# Designing a nanobody against a HicA family toxin

The target was a type II toxin-antitoxin system HicA family toxin from Chloroflexota.

Target sequence: MPSKAEKLLEQMRNSKSNWKRADLDKLYQGFGFVISHGGSHDIVKHPGFPQLRATLPRHRELAKGYVEFAVKLIDRLLELQKESEG

Starting nanobody, numbered sequentially: QVQLVESGGGLAKPGGSLRLSCVATGTTSSIFIMGWYRQAPGKDRELVAEIVMGTTINYADSVKGRFTISRDDAKNAVYLQMSDLKSEDTAVYYCNIVEETDDGFTLQLQEYWGQGTRVTVSS

This is the structural model for those sequences.
Amino acid sequence: MPSKAEKLLEQMRNSKSNWKRADLDKLYQGFGFVISHGGSHDIVKHPGFPQLRATLPRHRELAKGYVEFAVKLIDRLLELQKESEG
Amino acid sequence: QVQLVESGGGLAKPGGSLRLSCVATGTTSSIFIMGWYRQAPGKDRELVAEIVMGTTINYADSVKGRFTISRDDAKNAVYLQMSDLKSEDTAVYYCNIVEETDDGFTLQLQEYWGQGTRVTVSS
């Protein structure tokens, strides 16, 4: 049964519009990323994959570019996780 | 490190025009987003316009038809042509540049912000 985050990822793959900051928080956290406060923006890191990093603006409305990058970053995570299951 | 230099702000009358410029120096990776945000007193910073991956352009509904974003890739510059200015456009305008590092193993996003340039539209 797909998790809430897996369902959200699929929805974001199909449409990049009308997402809010809270939606990206749920997506990232559901795949194991940790969000912390830095300066004027928040920092997204994964404890198991330090090579994967994003930033998020603190304001509620998100540009499509942040959604596009989030999908790309999660896809990269999933590829890395699959390779390590060997 | 990446530095952003904004210019072009100032005082305008309603119906007037201003052109904002932002030049990024010190970039070492691909630029993923170039954009403009604004923040009026007592409000959150909001998106005004952005160029994503150099081809997709998005505008806030409040500025569509009045503002035009453009870029000069040779200079790593982004511009905001503001026309038909209104008092509600009064704000500090911030340049936003987002770099992407993707070498097949590392995938990282790093955003940078200018110090802001003030635009005042006096009625």

All structures and binding effects described here were computed, not measured.

## Round 1

The first mutation was V to D at position 52, in CDR2, where valine only grazed target G65 and E68. Predicted binding was stronger, and this design became the parent.

D52 hydrogen-bonded to the backbone of target G65, and binder W113 settled against target H41. A carboxylate can accept hydrogen bonds where valine cannot, which probably explains the gain.

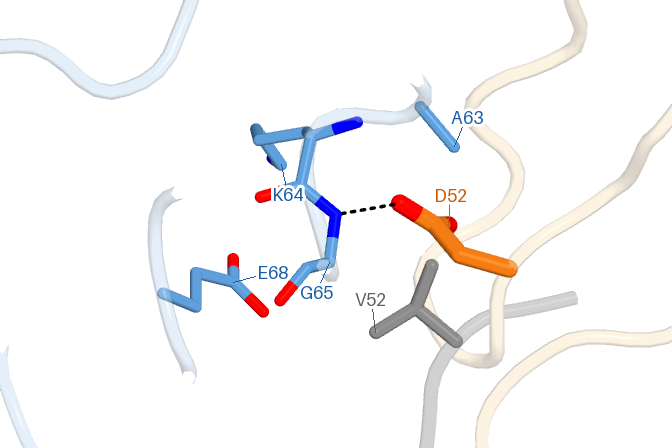
V to D at position 52 near target G65 and E68, with the old side chain gray, the new one orange and target residues blue. Throughout, dashed lines are the polar contacts of just the one model drawn; only those that persist from model to model count as bonds in the text.

## Round 2

Two CDR3 mutations came together: D to G at position 102 and L to R at position 107. D102 had formed salt bridges with target K72 and R76. L107 had paired backbones with target Q51 and R53 while lying against F69, K72, L73 and R76. The variant came out far behind in the prediction.

G102 made no lasting contact. R107 kept the backbone pairing but brought positive charge near target K72. Lost attraction and added repulsion could both have contributed.

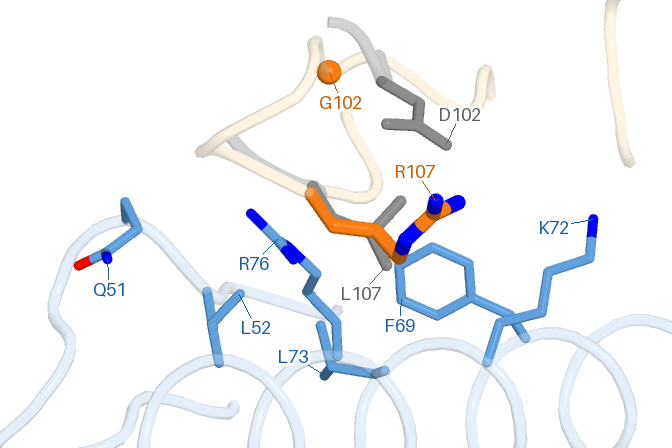
L to R at position 107 and D to G at position 102, with target F69, K72, L73 and R76.

## Round 3

This round changed T to E at position 56 and L to Y at position 109. T56 had brushed target K64, while L109 had paired with the backbone of target R53 and rested on A54, Y66 and F69. Predicted binding was much weaker.

No reliable binding arrangement emerged. Tyrosine may have been too bulky for the leucine's site, though the glutamate could also have mattered.

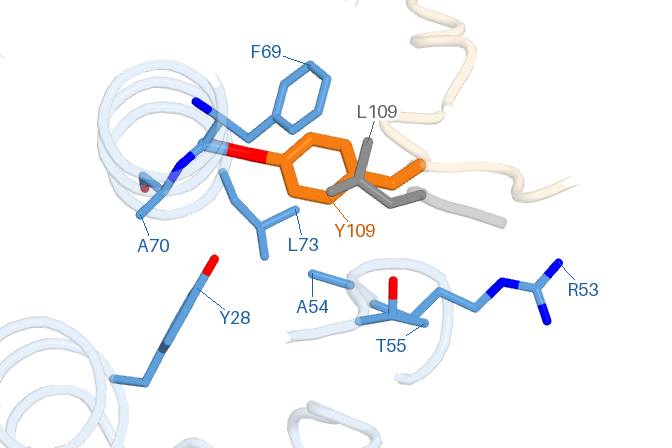
L to Y at position 109, among target R53, A54, T55 and F69.

## Round 4

Next came F to Y at position 105 and E to G at position 111. F105 had touched target Q51 and L80, and E111 had hydrogen-bonded to target H41 and leaned on T55. The prediction was essentially unchanged, so the parent stayed.

Y105 kept only target Q51, and G111 hardly reached the target. Several hydrogen bonds disappeared, but binder L109 gained backbone pairing with target T55, perhaps compensating.

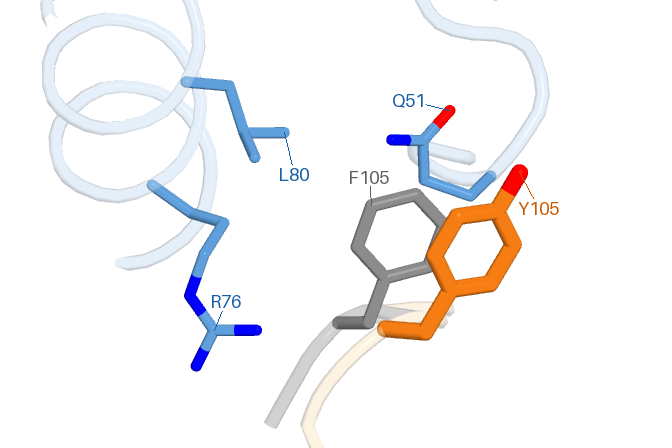
F to Y at position 105, beside target Q51, R76 and L80.

## Round 5

The mutations were D to E at position 102, the partner of target K72 and R76, and Q to P at position 110, which had hydrogen-bonded to target R53. This pair fell far behind the parent in the prediction.

The model could not place the binder with confidence. Glutamate keeps the charge but reaches farther, and proline could distort the backbone beside the strand pairing. Either might have been responsible.

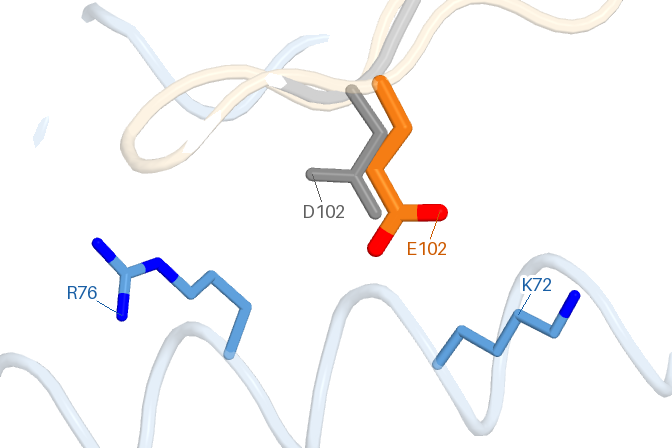
D to E at position 102, with target K72 and R76.

## Round 6

Two acids became amides: E to Q at position 50 and D to N at position 102. E50 had hydrogen-bonded to the backbone of target A63, and D102 had bridged to target K72 and R76. Predicted binding was weaker.

Q50 merely skimmed target A63 and Y66, while N102 had just a hydrogen bond to target R76. Since the shapes were similar, losing negative charge was the likely cost, though its division between the sites was unclear.

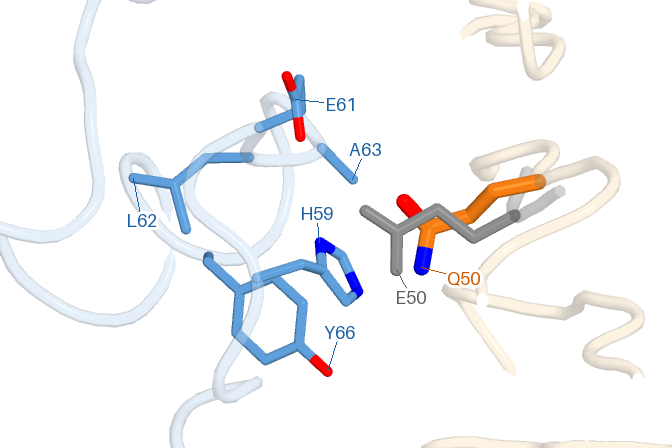
E to Q at position 50, near target H59, A63 and Y66.

## Round 7

This round tried F to W at position 32, in CDR1, and Q to Y at position 110. F32 had lain on target G65 and F69, and Q110 had hydrogen-bonded to target R53. The design came out ahead in the prediction, and both mutations were carried forward.

W32 extended its coverage to target E68, Y110 lay against target R53, and binder L109 and E111 gained contacts with target T55. Broad rings suit both a helix surface opened up by glycine and an arginine's flat side, so either mutation may have helped.

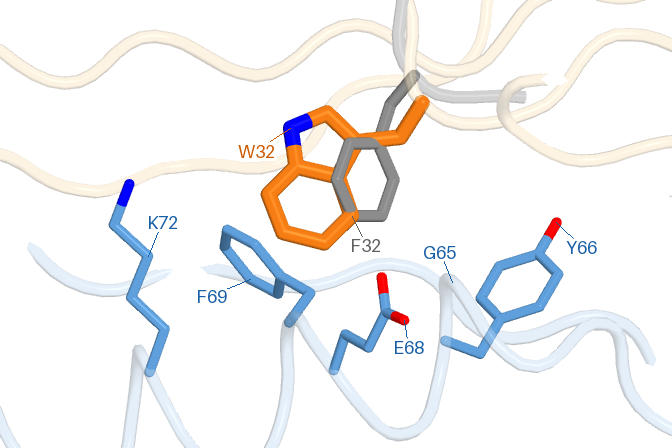
F to W at position 32, with target G65, E68, F69 and K72.

## Round 8

F to Y at position 105 returned, now with T to S at position 106. Both old residues had touched target Q51, and F105 also reached L80. Predicted binding held about level, and neither mutation was kept.

Y105 traded target L80 for a hydrogen bond to Q51, while S106 made only glancing contact. The small gains and losses may have cancelled.

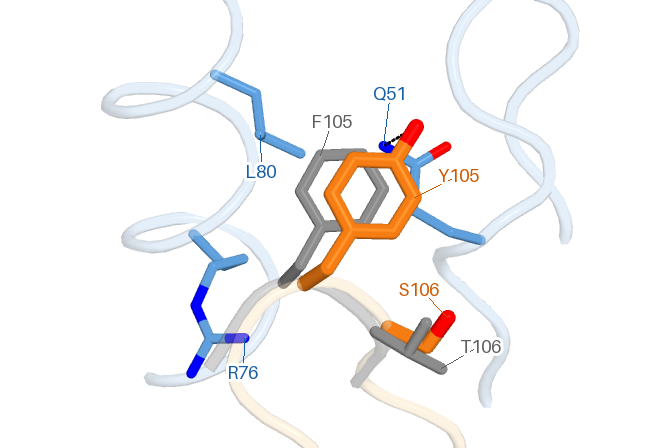
F to Y at position 105 and T to S at position 106, near target Q51 and L80.

## Round 9

The mutations were I to M at position 33 and I to Y at position 57. I33 had sat on target G65 and Y66, whereas I57 had no persistent contact. In the prediction, the variant came out behind.

M33 retained only target Y66, Y57 stayed uninvolved, and binder L109 and E111 lost packing and a hydrogen bond, respectively, at target T55. Flexible methionine may have fitted less snugly, although an indirect effect of Y57 remained possible.

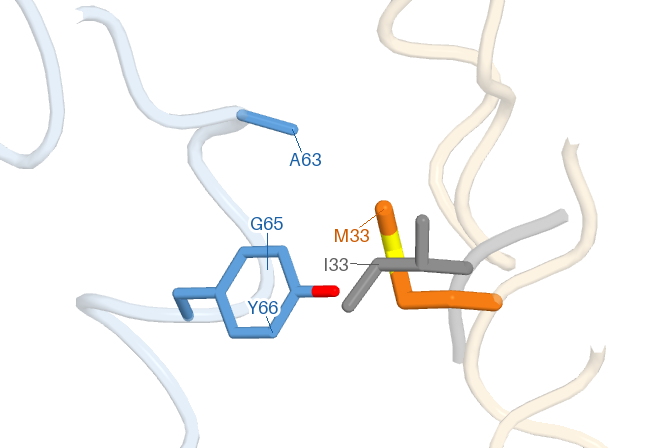
I to M at position 33, beside target A63, G65 and Y66.

## Round 10

D to M at position 102 was paired with E to D at position 111. The old residues had held the salt bridges to target K72 and R76 and the contacts with target H41 and T55, respectively. Predicted binding weakened sharply.

No dependable complex was modelled. Because glycine at 111 had been tolerated in round 4, the lost charge at 102 was the likelier cause.

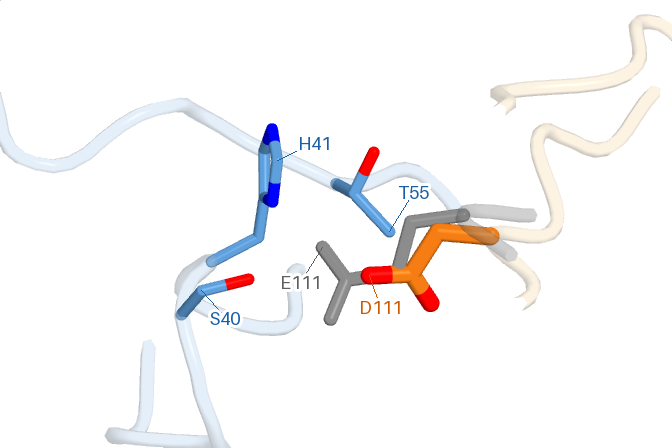
E to D at position 111, with target S40, H41 and T55.

## Round 11

A single mutation, L to N at position 107, replaced the side chain nestled among target F69, K72, L73 and R76. It left the design far behind in the prediction.

The binder had no convincing placement. Asparagine is close to leucine in size but polar, suggesting that this site needed a hydrophobic occupant.

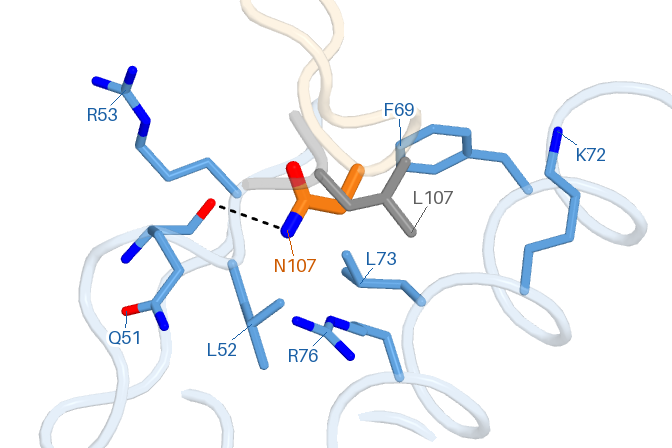
L to N at position 107, among target F69, K72, L73 and R76.

## Round 12

This round combined Q to D at position 108 with E to H at position 111. Q108 had hydrogen-bonded to the backbone of target Q51 and touched Q51 and R53, while E111 had engaged target H41 and T55. Predicted binding was far weaker.

H111 hydrogen-bonded to target H41, T55 and Y66, but D108 lost target Q51. Binder G104 and F105 also let go of target R76 and L80, respectively. Loosening that end of CDR3 may have outweighed the new bonds.

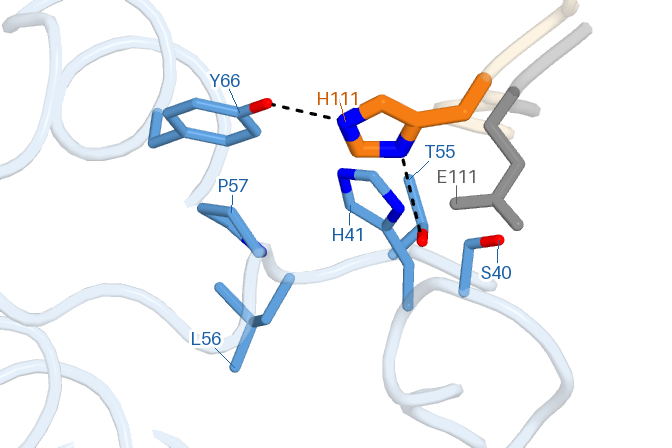
E to H at position 111, near target H41, T55 and Y66.

## Round 13

The mutations were S to G at position 29 and T to S at position 56, neither of which had a steady target contact in the parent. The prediction put this design ahead, making it the new parent.

S56 lay against target K64 and hydrogen-bonded to its backbone, and binder E50 gained a hydrogen bond to target H59. The smaller serine may have let CDR2 approach more closely. G29 touched nothing consistently but could have altered CDR1's shape.

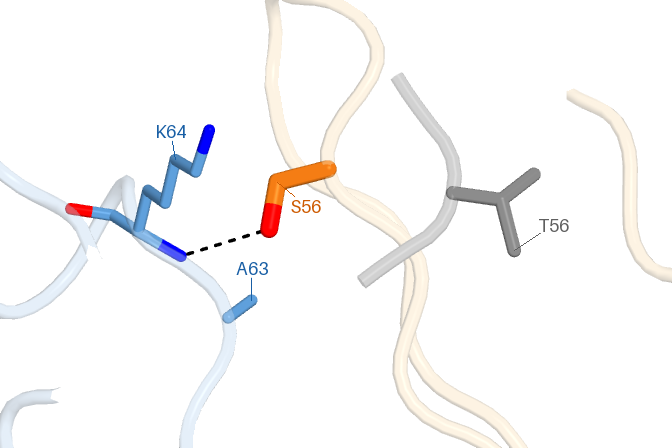
T to S at position 56 near target A63 and K64, with the old binder overlaid on the new pose.

## Round 14

L to F at position 107 came with L to F at position 109. Both leucines had paired with the target's strand and touched its F69, with L109 also contacting target A54 and T55. The double mutant came out far behind in the prediction.

No trustworthy arrangement was found. Hydrophobicity was preserved, so the rings' size or shape was the probable obstacle.

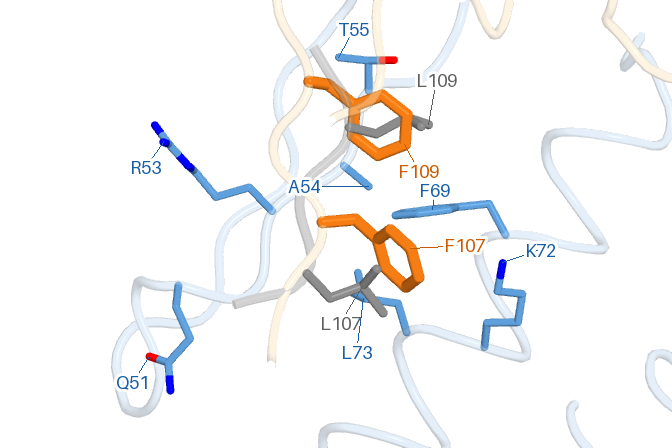
L to F at positions 107 and 109, with target R53, A54, F69 and L73.

## Round 15

F to L at position 105 was tried alone, replacing the ring that rested on target Q51 and L80. Predicted binding was about the same, and the parent was retained.

L105 touched the target only lightly, while binder T106 picked up target Q51. The ring apparently contributed little that could not be replaced.

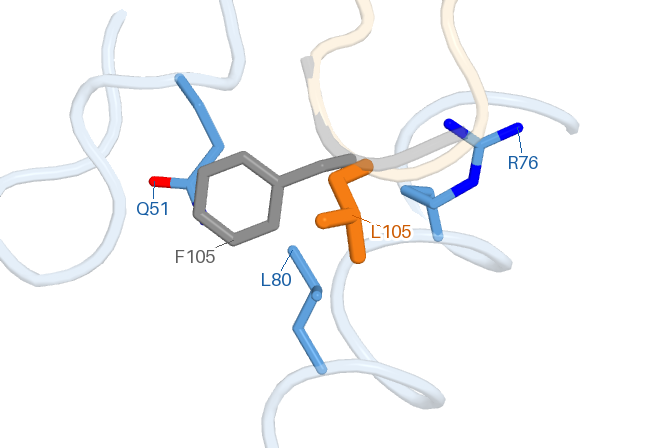
F to L at position 105, beside target Q51, R76 and L80.

## Round 16

L to F at position 109 was tested by itself, where leucine had lain on target A54, T55 and F69. Predicted binding was much weaker.

F109 kept backbone pairing, but its ring lay against target F69, K72 and L73. The binder shifted, and its Y37, L47 and E50 lost contacts with target H59. The ring probably did not fit the leucine's space, consistent with rounds 3 and 14.

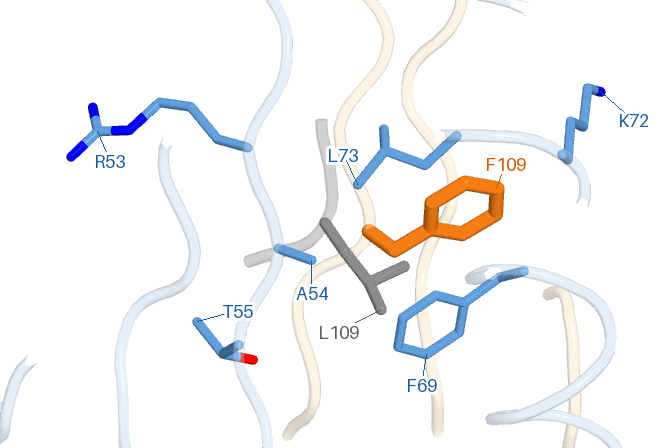
L to F at position 109, among target A54, T55, F69 and L73.

## The best design and what the predictions favor

The round 13 design was best overall, with a confidently modelled interface and far stronger predicted binding than the start. It carried G29, W32, D52, S56 and Y110.

Final sequence: QVQLVESGGGLAKPGGSLRLSCVATGTTGSIWIMGWYRQAPGKDRELVAEIDMGTSINYADSVKGRFTISRDDAKNAVYLQMSDLKSEDTAVYYCNIVEETDDGFTLQLYEYWGQGTRVTVSS

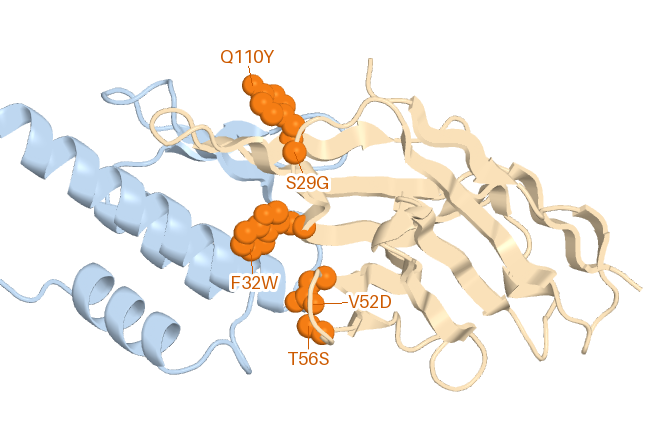
The final complex, with the target pale blue, the binder pale orange and side chains differing from the start as orange spheres.

The predictions favored a CDR3 that paired backbones with target Q51 and R53 and set L107 and L109 against target F69 and its neighbors. Polar replacement at 107 and an aromatic ring at 109 each sufficed to weaken predicted binding greatly.

Acidic binder residues E100 and D102 complemented the basic patch of target K72 and R76. Every variant that replaced D102 fell behind, although each carried a second mutation.

Around target A63 to G65, the favored design offered hydrogen bonds to the backbone from binder E50, D52 and S56, with packing from W32 and I33. Binder Y110 covered target R53, and framework Y37, L47 and W113 covered the area of target H41 and H59.

Binder position 105 was forgiving, while results at 111 were mixed and never isolated. The predictions argued for keeping both leucines and D102, and for avoiding positive charge near target K72 or proline beside the paired strand.